# Side-chain swaps in a minibinder against a cyanobacterial antitoxin

A binder at this site has to cover hydrophobic side chains while satisfying the charged groups, polar groups and strand backbone that lie among them. The target was an addiction module antitoxin from Cyanobacteriota, possibly a single domain of it, and the binder was an 89-residue miniprotein that faced it with a set of β-strands.

Target sequence: MQNDSFLIKIDLTPEYQRNLKSLAKKYRKIRSDTQSFITELQKVHLLGDRLTGFDEDVYIYKARVKNSNIQKGKSAGYRVIYLLESETSILLLTIYSKSEQEDITDHDINSILDEFYKDE

Starting binder sequence: DLSEAIREKTKEVIKKAFKGSEEKEKVLEFTVKYEDLGKEREAPVEIDVELQKDKDGKDIFFVLSKFIYKENGVEKTGFRQMPVQVDLN

Structure prediction before any mutation:
Amino acid sequence: MQNDSFLIKIDLTPEYQRNLKSLAKKYRKIRSDTQSFITELQKVHLLGDRLTGFDEDVYIYKARVKNSNIQKGKSAGYRVIYLLESETSILLLTIYSKSEQEDITDHDINSILDEFYKDE
Amino acid sequence: DLSEAIREKTKEVIKKAFKGSEEKEKVLEFTVKYEDLGKEREAPVEIDVELQKDKDGKDIFFVLSKFIYKENGVEKTGFRQMPVQVDLN
């Protein structure tokens, strides 16, 4: 049994899980692709670019994740939006395919956050 | 803790469900015991499991888990994604 006292905890929102399952119907390798991303994120603690448009003490990032189901680089793959809750906790907010939709808006991100934390 | 209980039970349930099976995907359900506010509680867990081969040709299970638990007496739903390696022999 592994002690994870120094490993970053990775949690998912309901939005992320719904989108992952929807994308999995089209992209069979999404679970391995996203798990590779999660493993790397836990190792380096930070991937992708910080999004602007949020309070200065709110750390939201957009990462590019390779879609191994297509013969294209990370620019055509998935986008994962995540929140650094703390130095030891990350929340994956949503995932989408760049080839299927435009980038998510700040409004959409705020909606996901509001719903996830509404009981706090 | 709850996370350790889920991980350990997941390995046990996967081994049972996939030993001798040709299926590569299964949805499995179980409960785990954990402590909140000094009380022993049970959390129902649902796992969506997909079997694949890693780079070395060994079995690896990709698991999405959904579980319902209480944190300081407040009911919450958690979602996790993790790989699990289980020896089926």
């Amino acid at each position: 049994m592994q002690n994870d006292s120094f490993l970053i905890k990775i949690d998912l929102t309901p939005e992320y899980q719904r989108n992952l399952k929807s994308l999995a119907k089209k992209y069979r390798k999404i679970r391995s692709d996203t798990q590779s991303f999660i493993t790397e994120l836990q190792k380096v603690h930070l991937l992708g670019d910080r999004l602007t448009g949020f309070d200065e003490d709110v750390y939201i990032y957009k990462a590019r994740v390779k879609n191994s189901n297509i013969q294209k680089g990370k620019s055509a793959g998935y986008r994962v939006i995540y929140l650094l809750e703390s130095e030891t906790s990350i929340l994956l907010l949503t995932i989408y395919s760049k080839s299927e939709q435009e980038d998510i808006t700040d409004h959409d991100i705020n909606s996901i956050l509001d719903e996830f934390y509404k009981d706090e | 803790d709850l996370s350790e209980a889920i991980r350990e039970k997941t390995k046990e349930v996967i081994k049972k469900a996939f030993k001798g099976s040709e299926e590569k995907e299964k949805v499995l359900e179980f409960t785990v015991k954990y402590e909140d506010l000094g009380k022993e509680r049970e959390a129902p867990v649902e796992i969506d499991v997909e079997l694949q081969k890693d780079k070395d040709g060994k079995d690896i299970f990709f698991v999405l888990s959904k579980f319902i638990y209480k944190e300081n007496g407040v009911e919450k739903t958690g979602f996790r994604q993790m790989p699990v390696q289980v020896d089926l022999n």

Every structure and binding outcome here was predicted by computation, not measured. Each trial applied one or more swaps to the baseline, meaning the best design up to that point. Swaps always refer to binder residues.

## Trial 1: p.Arg80Glu and p.Met82Ser

Both swaps fell on strand 4. Binder Arg80 formed a salt bridge with target Asp11 but lay near the like-charged Lys9, while binder Met82 only grazed target Gln35.

The pair was predicted to be tolerated, with no real gain, and the baseline stayed. Glu80 just brushed target Leu12, and Ser82 remained marginal. Binder Gln81 gained a hydrogen bond to target Tyr16, while binder Phe79 lost its backbone hydrogen bond with target Leu12. Gains and losses may have cancelled.

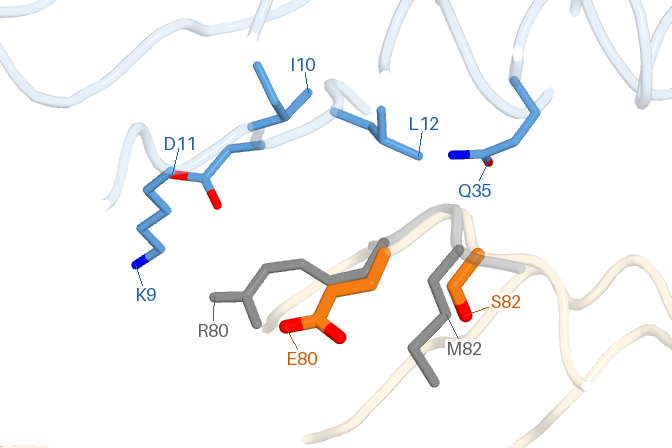
The p.Arg80Glu and p.Met82Ser swaps, with old side chains gray, new ones orange, and target Lys9, Asp11, Leu12 and Gln35 blue. The close-ups each come from a single predicted structure, whose polar contacts are dashed; the text counts only contacts that most of the models share.

## Trial 2: p.Phe79Ser

On strand 4, binder Phe79 rested against target Leu12, Pro14 and Gln17, and its backbone paired with that of Leu12.

With serine there, the modelled interface improved greatly, and this design became the baseline. Ser79 still touched target Leu12, hydrogen-bonded to its backbone, and made a backbone hydrogen bond to target Asp11. Elsewhere, binder Asp48 met target Lys21 and binder Gln81 bonded to target Tyr16. A polar side chain may suit this strand edge better than an aromatic ring.

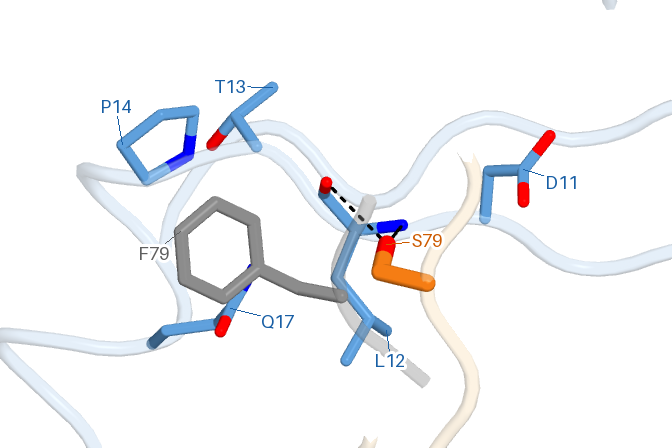
The p.Phe79Ser swap beside target Asp11, Leu12, Pro14 and Gln17.

## Trial 3: p.Arg80Lys

Binder Arg80 now lay against target Lys9 and kept its salt bridge with Asp11. Lysine preserved the charge on a shorter side chain.

The modelled interface was about as good as before, so arginine stayed. Lys80 lost the bridge and only skimmed target Leu12, which suggests that the bridge was dispensable in this baseline.

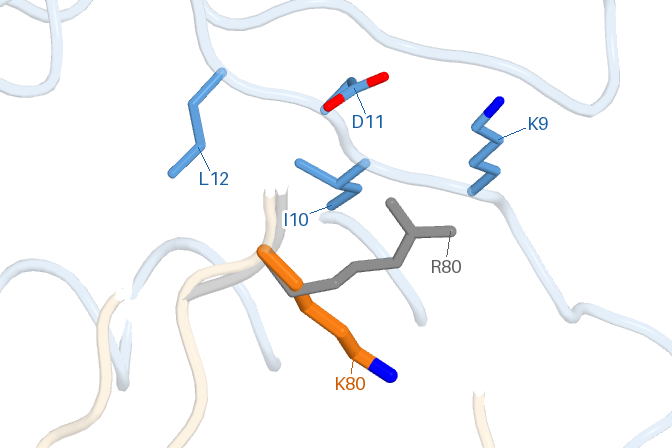
The p.Arg80Lys swap with target Lys9, Ile10, Asp11 and Leu12.

## Trial 4: p.Leu64Phe

Binder Leu64, on strand 3, nestled against Leu20 and Lys21 of a target helix. Phenylalanine offered a larger, flatter hydrophobic group.

This swap was predicted to be severely damaging and was dropped. The binder could no longer be placed reliably on the target, so its contacts were unknown. The ring may have been too bulky for the existing fit.

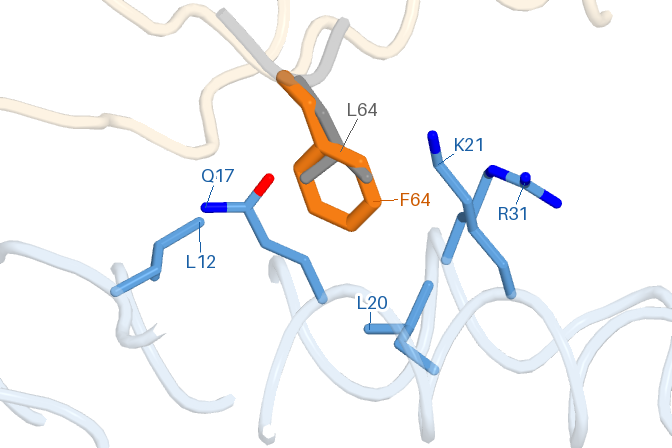
The p.Leu64Phe swap near target Leu12, Gln17, Leu20 and Lys21.

## Trial 5: p.Arg80Tyr and p.Gln81Leu

Binder Arg80 contacted target Lys9 and Asp11. Its neighbour Gln81 sat against target Leu12 and Ile38 while hydrogen-bonding to Tyr16 and Thr34.

The modelled interface deteriorated sharply, and neither swap was kept. No dependable arrangement of the complex emerged. Losing polar contacts along strand 4 was a plausible cause, but this trial alone could not apportion the blame.

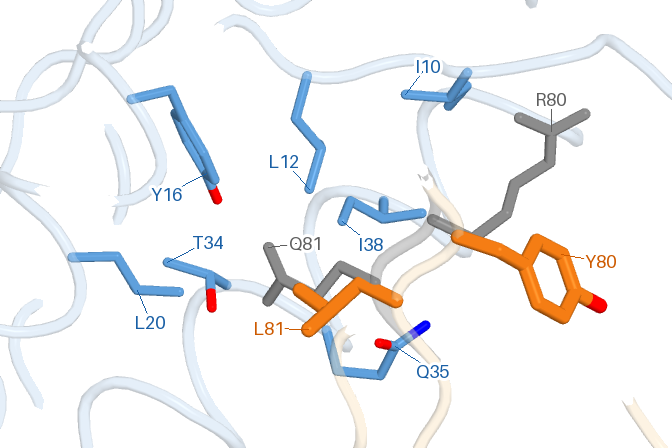
The p.Arg80Tyr and p.Gln81Leu swaps overlaid on the baseline's pose, with target Leu12, Tyr16, Thr34 and Ile38.

## Trial 6: p.Gln81Met

Methionine is similar in size to glutamine but lacks the amide with which binder Gln81 engaged target Tyr16 and Thr34.

The swap was predicted to be highly damaging, and the baseline stood. The binder's position became uncertain. Filling this space was probably not enough when the target's hydroxyl groups were left without their partner.

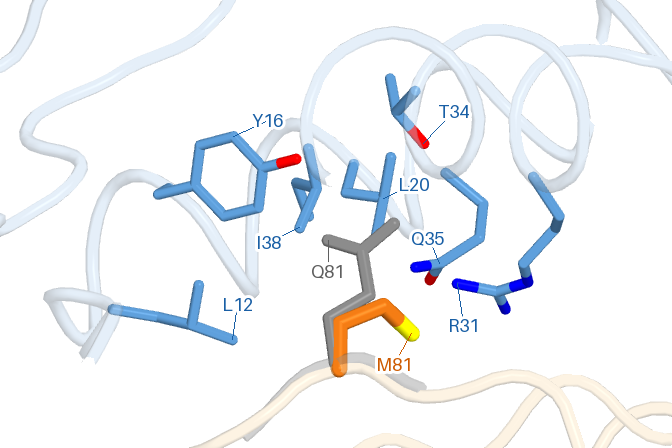
The p.Gln81Met swap overlaid on the baseline's pose, among target Tyr16, Thr34 and Ile38.

## Trial 7: p.Gln81Leu

Leucine again replaced binder Gln81, the partner of target Tyr16 and Thr34, this time with binder Arg80 intact.

A large deterioration of the modelled interface followed, and glutamine was retained. The prediction gave no trustworthy binding geometry. This swap therefore sufficed for a loss like that of trial 5, probably because a branched hydrocarbon cannot supply the amide's hydrogen bonds.

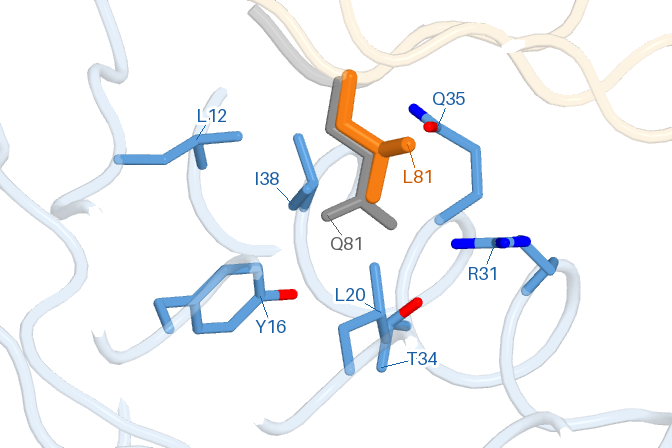
The p.Gln81Leu swap superimposed on the baseline's pose, with target Leu12, Tyr16, Thr34 and Ile38.

## Trial 8: p.Leu64Ala

Alanine cut back to a methyl group the side chain with which binder Leu64 reached target Leu20 and Lys21.

Predicted to be very damaging, the swap was discarded. The complex could not be modelled with confidence. Alanine likely left a gap against the helix, and together with the phenylalanine result this pointed to a narrow size preference.

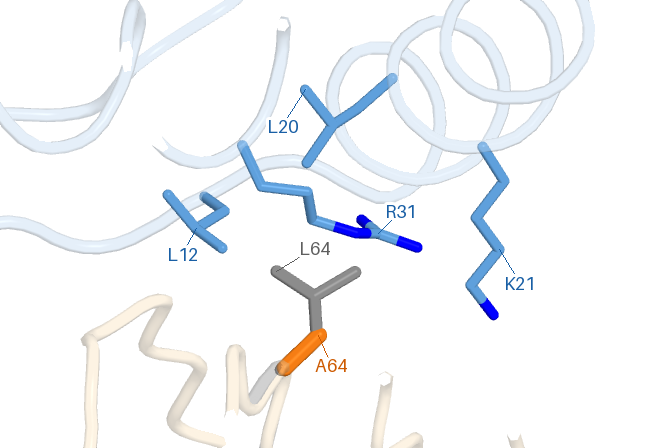
The p.Leu64Ala swap overlaid on the baseline's pose, facing target Leu20 and Lys21.

## Trial 9: p.Phe62Tyr and p.Ser79Arg

Binder Phe62, on strand 3, leaned on target Arg31 and Ser32. Binder Ser79 hydrogen-bonded with the target strand at Asp11 and Leu12.

Together the swaps were predicted to be advantageous, and both entered the baseline. Tyr62 kept the contacts of the old ring. Arg79 paired backbone to backbone with target Leu12, lay along Leu12 and Pro14, and hydrogen-bonded to Gln17. Its long stem and polar tip may have combined packing with hydrogen bonding, although neither swap was tested alone and the credit belongs to the pair.

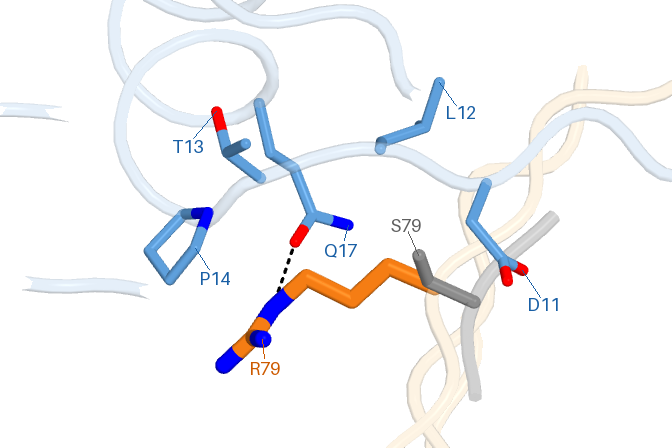
The p.Ser79Arg swap beside target Asp11, Leu12, Pro14 and Gln17.

## Trial 10: p.Arg80Ile

Isoleucine, a β-branched residue common in strands, replaced binder Arg80, which had touched target Lys9 and formed an ion pair with Asp11.

The modelled interface deteriorated, leaving the baseline in place. Ile80 made only glancing contact with target Leu12. Binder Arg79 traded its backbone pairing with target Leu12 for a backbone hydrogen bond to Asp11. Since lysine had earlier lost the ion pair harmlessly, the cost may have come from putting a nonpolar group beside the target's charges, or from disturbing the newly introduced Arg79.

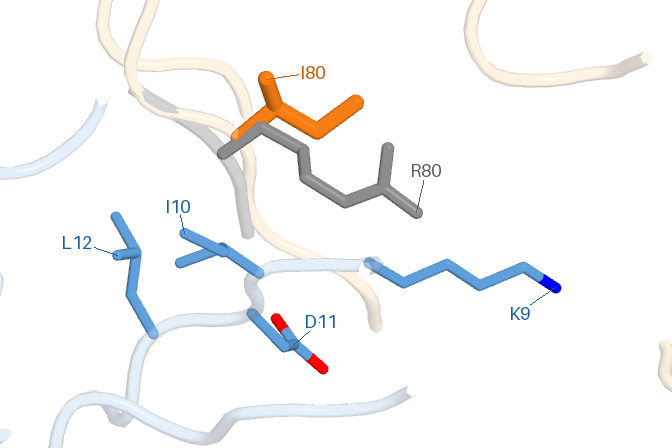
The p.Arg80Ile swap with target Lys9, Ile10, Asp11 and Leu12.

## Trial 11: p.Leu64Phe and p.Gln81Phe

Aromatic rings replaced binder Leu64, which contacted target Leu20 and Lys21, and binder Gln81, which bonded to target Tyr16 and Thr34 and touched Ile38.

The combination was predicted to be strongly damaging and was rejected. Phe64 reached target Leu12, Gln17, Leu20 and Lys21, and Phe81 met target Arg31, Gln35 and Ile38. However, the glutamine's hydrogen bonds were gone, as was the bond from binder Arg79 to target Gln17. Broader packing apparently did not make up for the lost polar contacts.

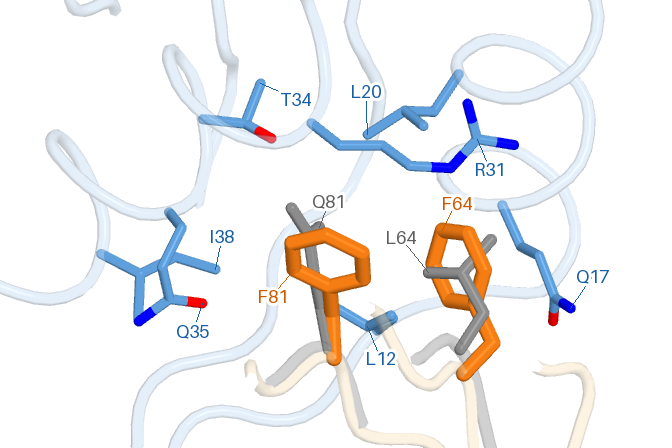
The p.Leu64Phe and p.Gln81Phe swaps among target Leu12, Gln17, Leu20, Arg31, Gln35 and Ile38.

## Trial 12: p.Arg79Tyr

Binder Arg79 paired with the backbone of target Leu12, covered Leu12 and Pro14, and donated a hydrogen bond to Gln17.

Tyrosine made the modelled interface deteriorate, so arginine remained. Tyr79 preserved the backbone pairing and packing but touched target Gln17 without bonding to it. Binder Asp48 gained a salt bridge with target Arg31, which did not rescue the design. Tyrosine's contacts matched those of the original phenylalanine, again suggesting that aromatic rings suit this position less well.

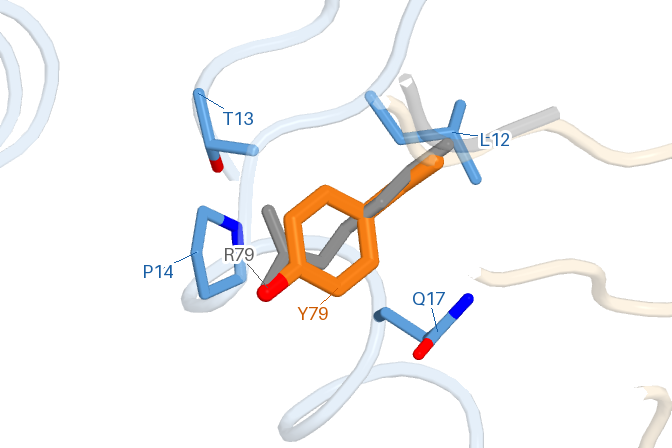
The p.Arg79Tyr swap next to target Leu12, Thr13, Pro14 and Gln17.

## Trial 13: p.Glu50Lys

Binder Glu50, on strand 2, formed a salt bridge with target Arg31. Lysine reversed its charge.

The reversal was predicted to be severely damaging and was not carried forward. No reliable placement of the binder was found. The likely reason was that attraction became repulsion in a basic region that also holds target Lys21 and Arg28.

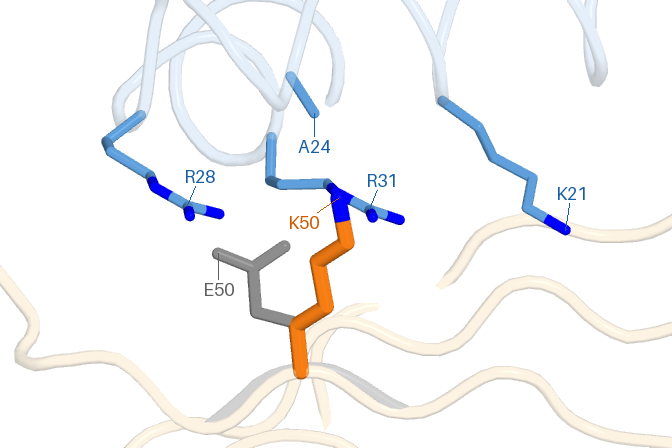
The p.Glu50Lys swap overlaid on the baseline's pose, near target Lys21, Arg28 and Arg31.

## Trial 14: p.Tyr69Ala and p.Arg80Leu

Binder Tyr69, on strand 3, scarcely reached target Lys9, whereas binder Arg80 lay against that lysine and bridged to target Asp11.

With both swaps the modelled interface deteriorated, and the baseline held. Ala69 had no consistent contact with the target, and Leu80 only brushed target Ile10 and Leu12. As in trial 10, the backbone hydrogen bond of binder Arg79 moved from target Leu12 to Asp11, hinting that position 80 was responsible.

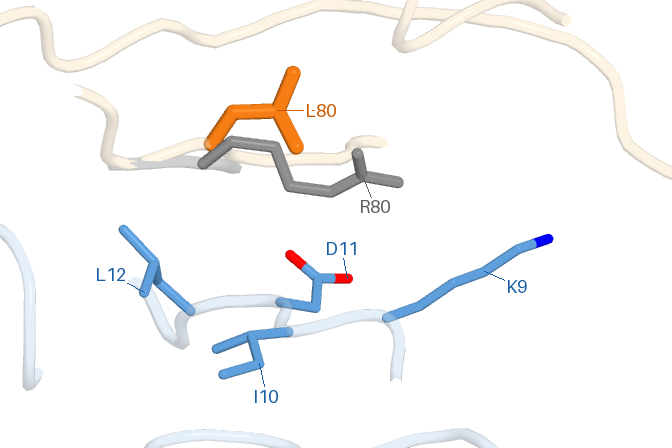
The p.Arg80Leu swap with target Lys9, Ile10, Asp11 and Leu12.

## Trial 15: p.Arg80Leu

Here leucine replaced binder Arg80, opposite target Lys9 and Asp11, while binder Tyr69 was left alone.

The single swap was also predicted to be damaging and was set aside. It reproduced the faint contacts of Leu80 and the shifted backbone bond of binder Arg79. The loss in trial 14 thus needed no contribution from position 69, and the resemblance to isoleucine suggested that aliphatic side chains were a poor match here.

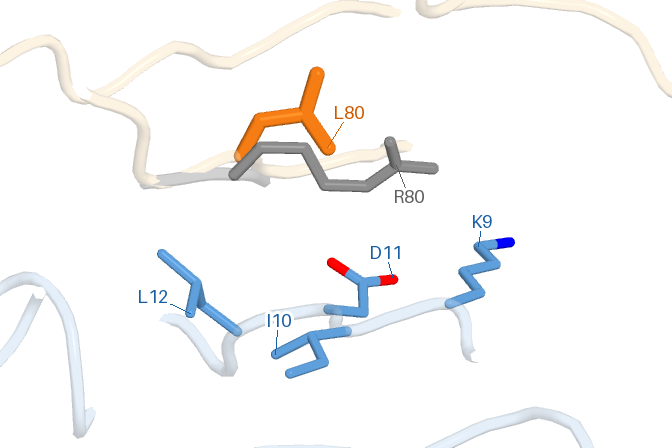
The p.Arg80Leu swap opposite target residues Lys9 to Leu12.

## Trial 16: p.Leu64Glu

Glutamate put a negative charge where binder Leu64 met target Leu20 and Lys21.

The modelled interface deteriorated drastically, and leucine stayed. The binder's orientation was too uncertain to read contacts from. Burying a carboxylate beside target Leu20 probably cost more than any attraction to Lys21 could repay.

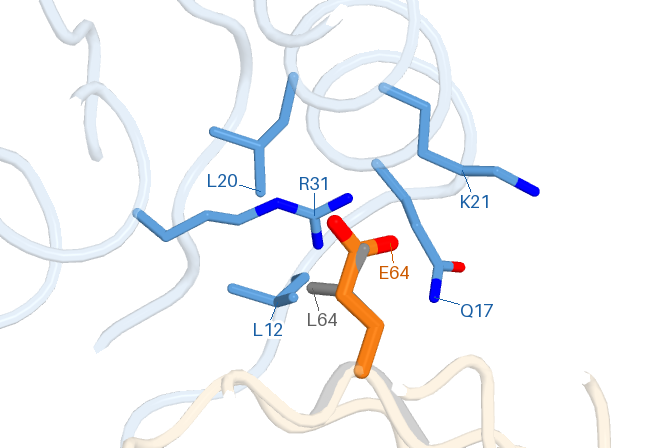
The p.Leu64Glu swap superimposed on the baseline's pose, facing target Leu20 and Lys21.

## Trial 17: p.Gln81Met

The swap from trial 6 recurred on a baseline that now carried Tyr62 and Arg79. Binder Gln81 still bonded to target Tyr16 and Thr34 and touched Ile38.

Methionine was predicted to be damaging, though less so than before, and was not adopted. Met81 contacted target Arg31, Thr34, Gln35 and Ile38 without hydrogen bonding. Binder Asp48 and Tyr62 gained polar contacts with target Arg31, but binder Leu64 lost touch with target Leu20. The rearrangement seemingly could not compensate for the missing amide.

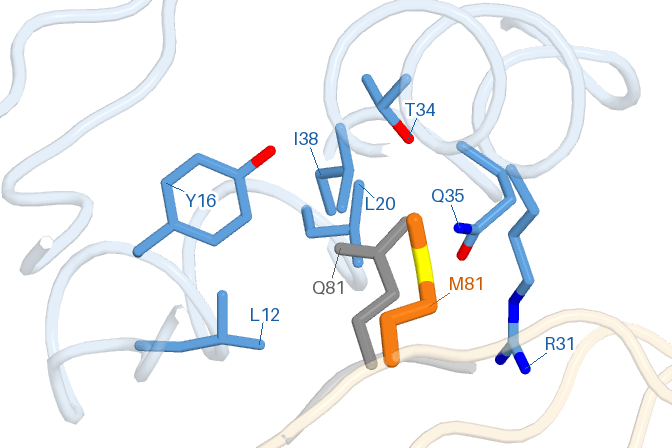
The p.Gln81Met swap among target Tyr16, Arg31, Thr34, Gln35 and Ile38.

## Trial 18: p.Pro83Ala

Binder Pro83, on strand 4, rested against target Gln35. Alanine removed its ring and restored a backbone NH.

The modelled interface improved, and the swap joined the baseline. Ala83 touched the same target residue, so the contacts did not explain the gain. Relief of proline's backbone constraint in a strand is one possibility.

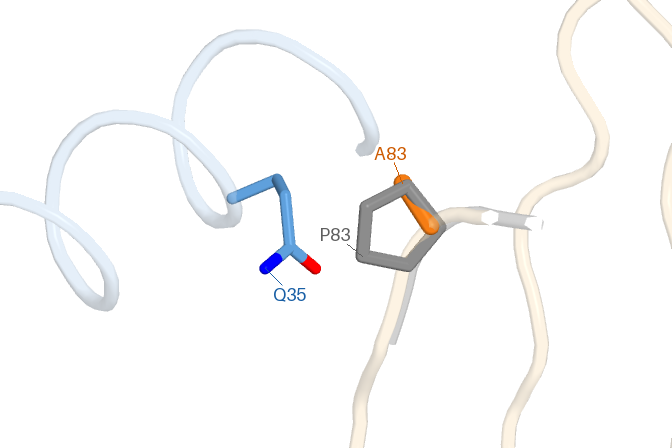
The p.Pro83Ala swap beside target Gln35.

## The resulting design

The best design carried p.Phe62Tyr, p.Phe79Arg (by way of serine) and p.Pro83Ala. Its interface was confidently modelled and greatly improved over the starting one.

Final binder sequence: DLSEAIREKTKEVIKKAFKGSEEKEKVLEFTVKYEDLGKEREAPVEIDVELQKDKDGKDIFYVLSKFIYKENGVEKTGRRQMAVQVDLN

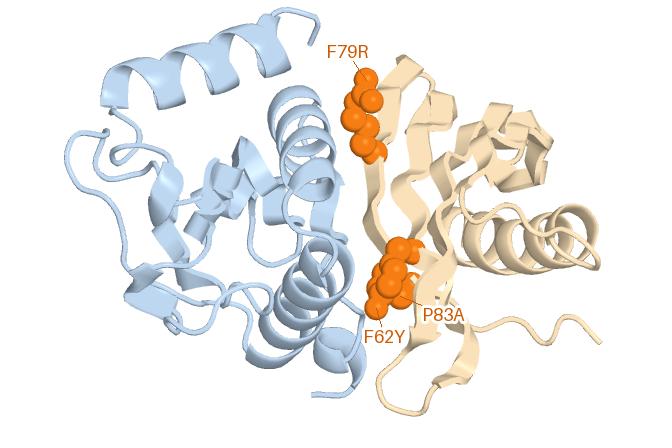
The whole final complex, with the target pale blue, the binder pale orange, and side chains that differ from the start as orange spheres.

## What this target wants from a binder

The predictions favored a closely fitted leucine at binder position 64, against target Leu20 and Lys21, and a glutamine at 81, whose amide served target Tyr16 and Thr34 amid hydrophobic neighbours. They also favored keeping an acid at binder position 50, opposite target Arg31. In the final model, binder Asp48 paired with target Lys21 and binder Gln52 bonded to the backbone of target Arg28, though neither position was varied.

Along the target strand, the models preferred a polar, nonaromatic residue at binder position 79: serine or, better still, arginine together with tyrosine at 62. Position 80 did best with a charged side chain, arginine being retained while lysine, and glutamate in a double swap, were tolerated on earlier baselines. At 83, alanine was preferred to proline.

The changes to avoid in the binder, according to these predictions, were a larger, smaller or charged residue at 64, a nonpolar one at 81, an aliphatic one at 80, an aromatic ring at 79 and a positive charge at 50.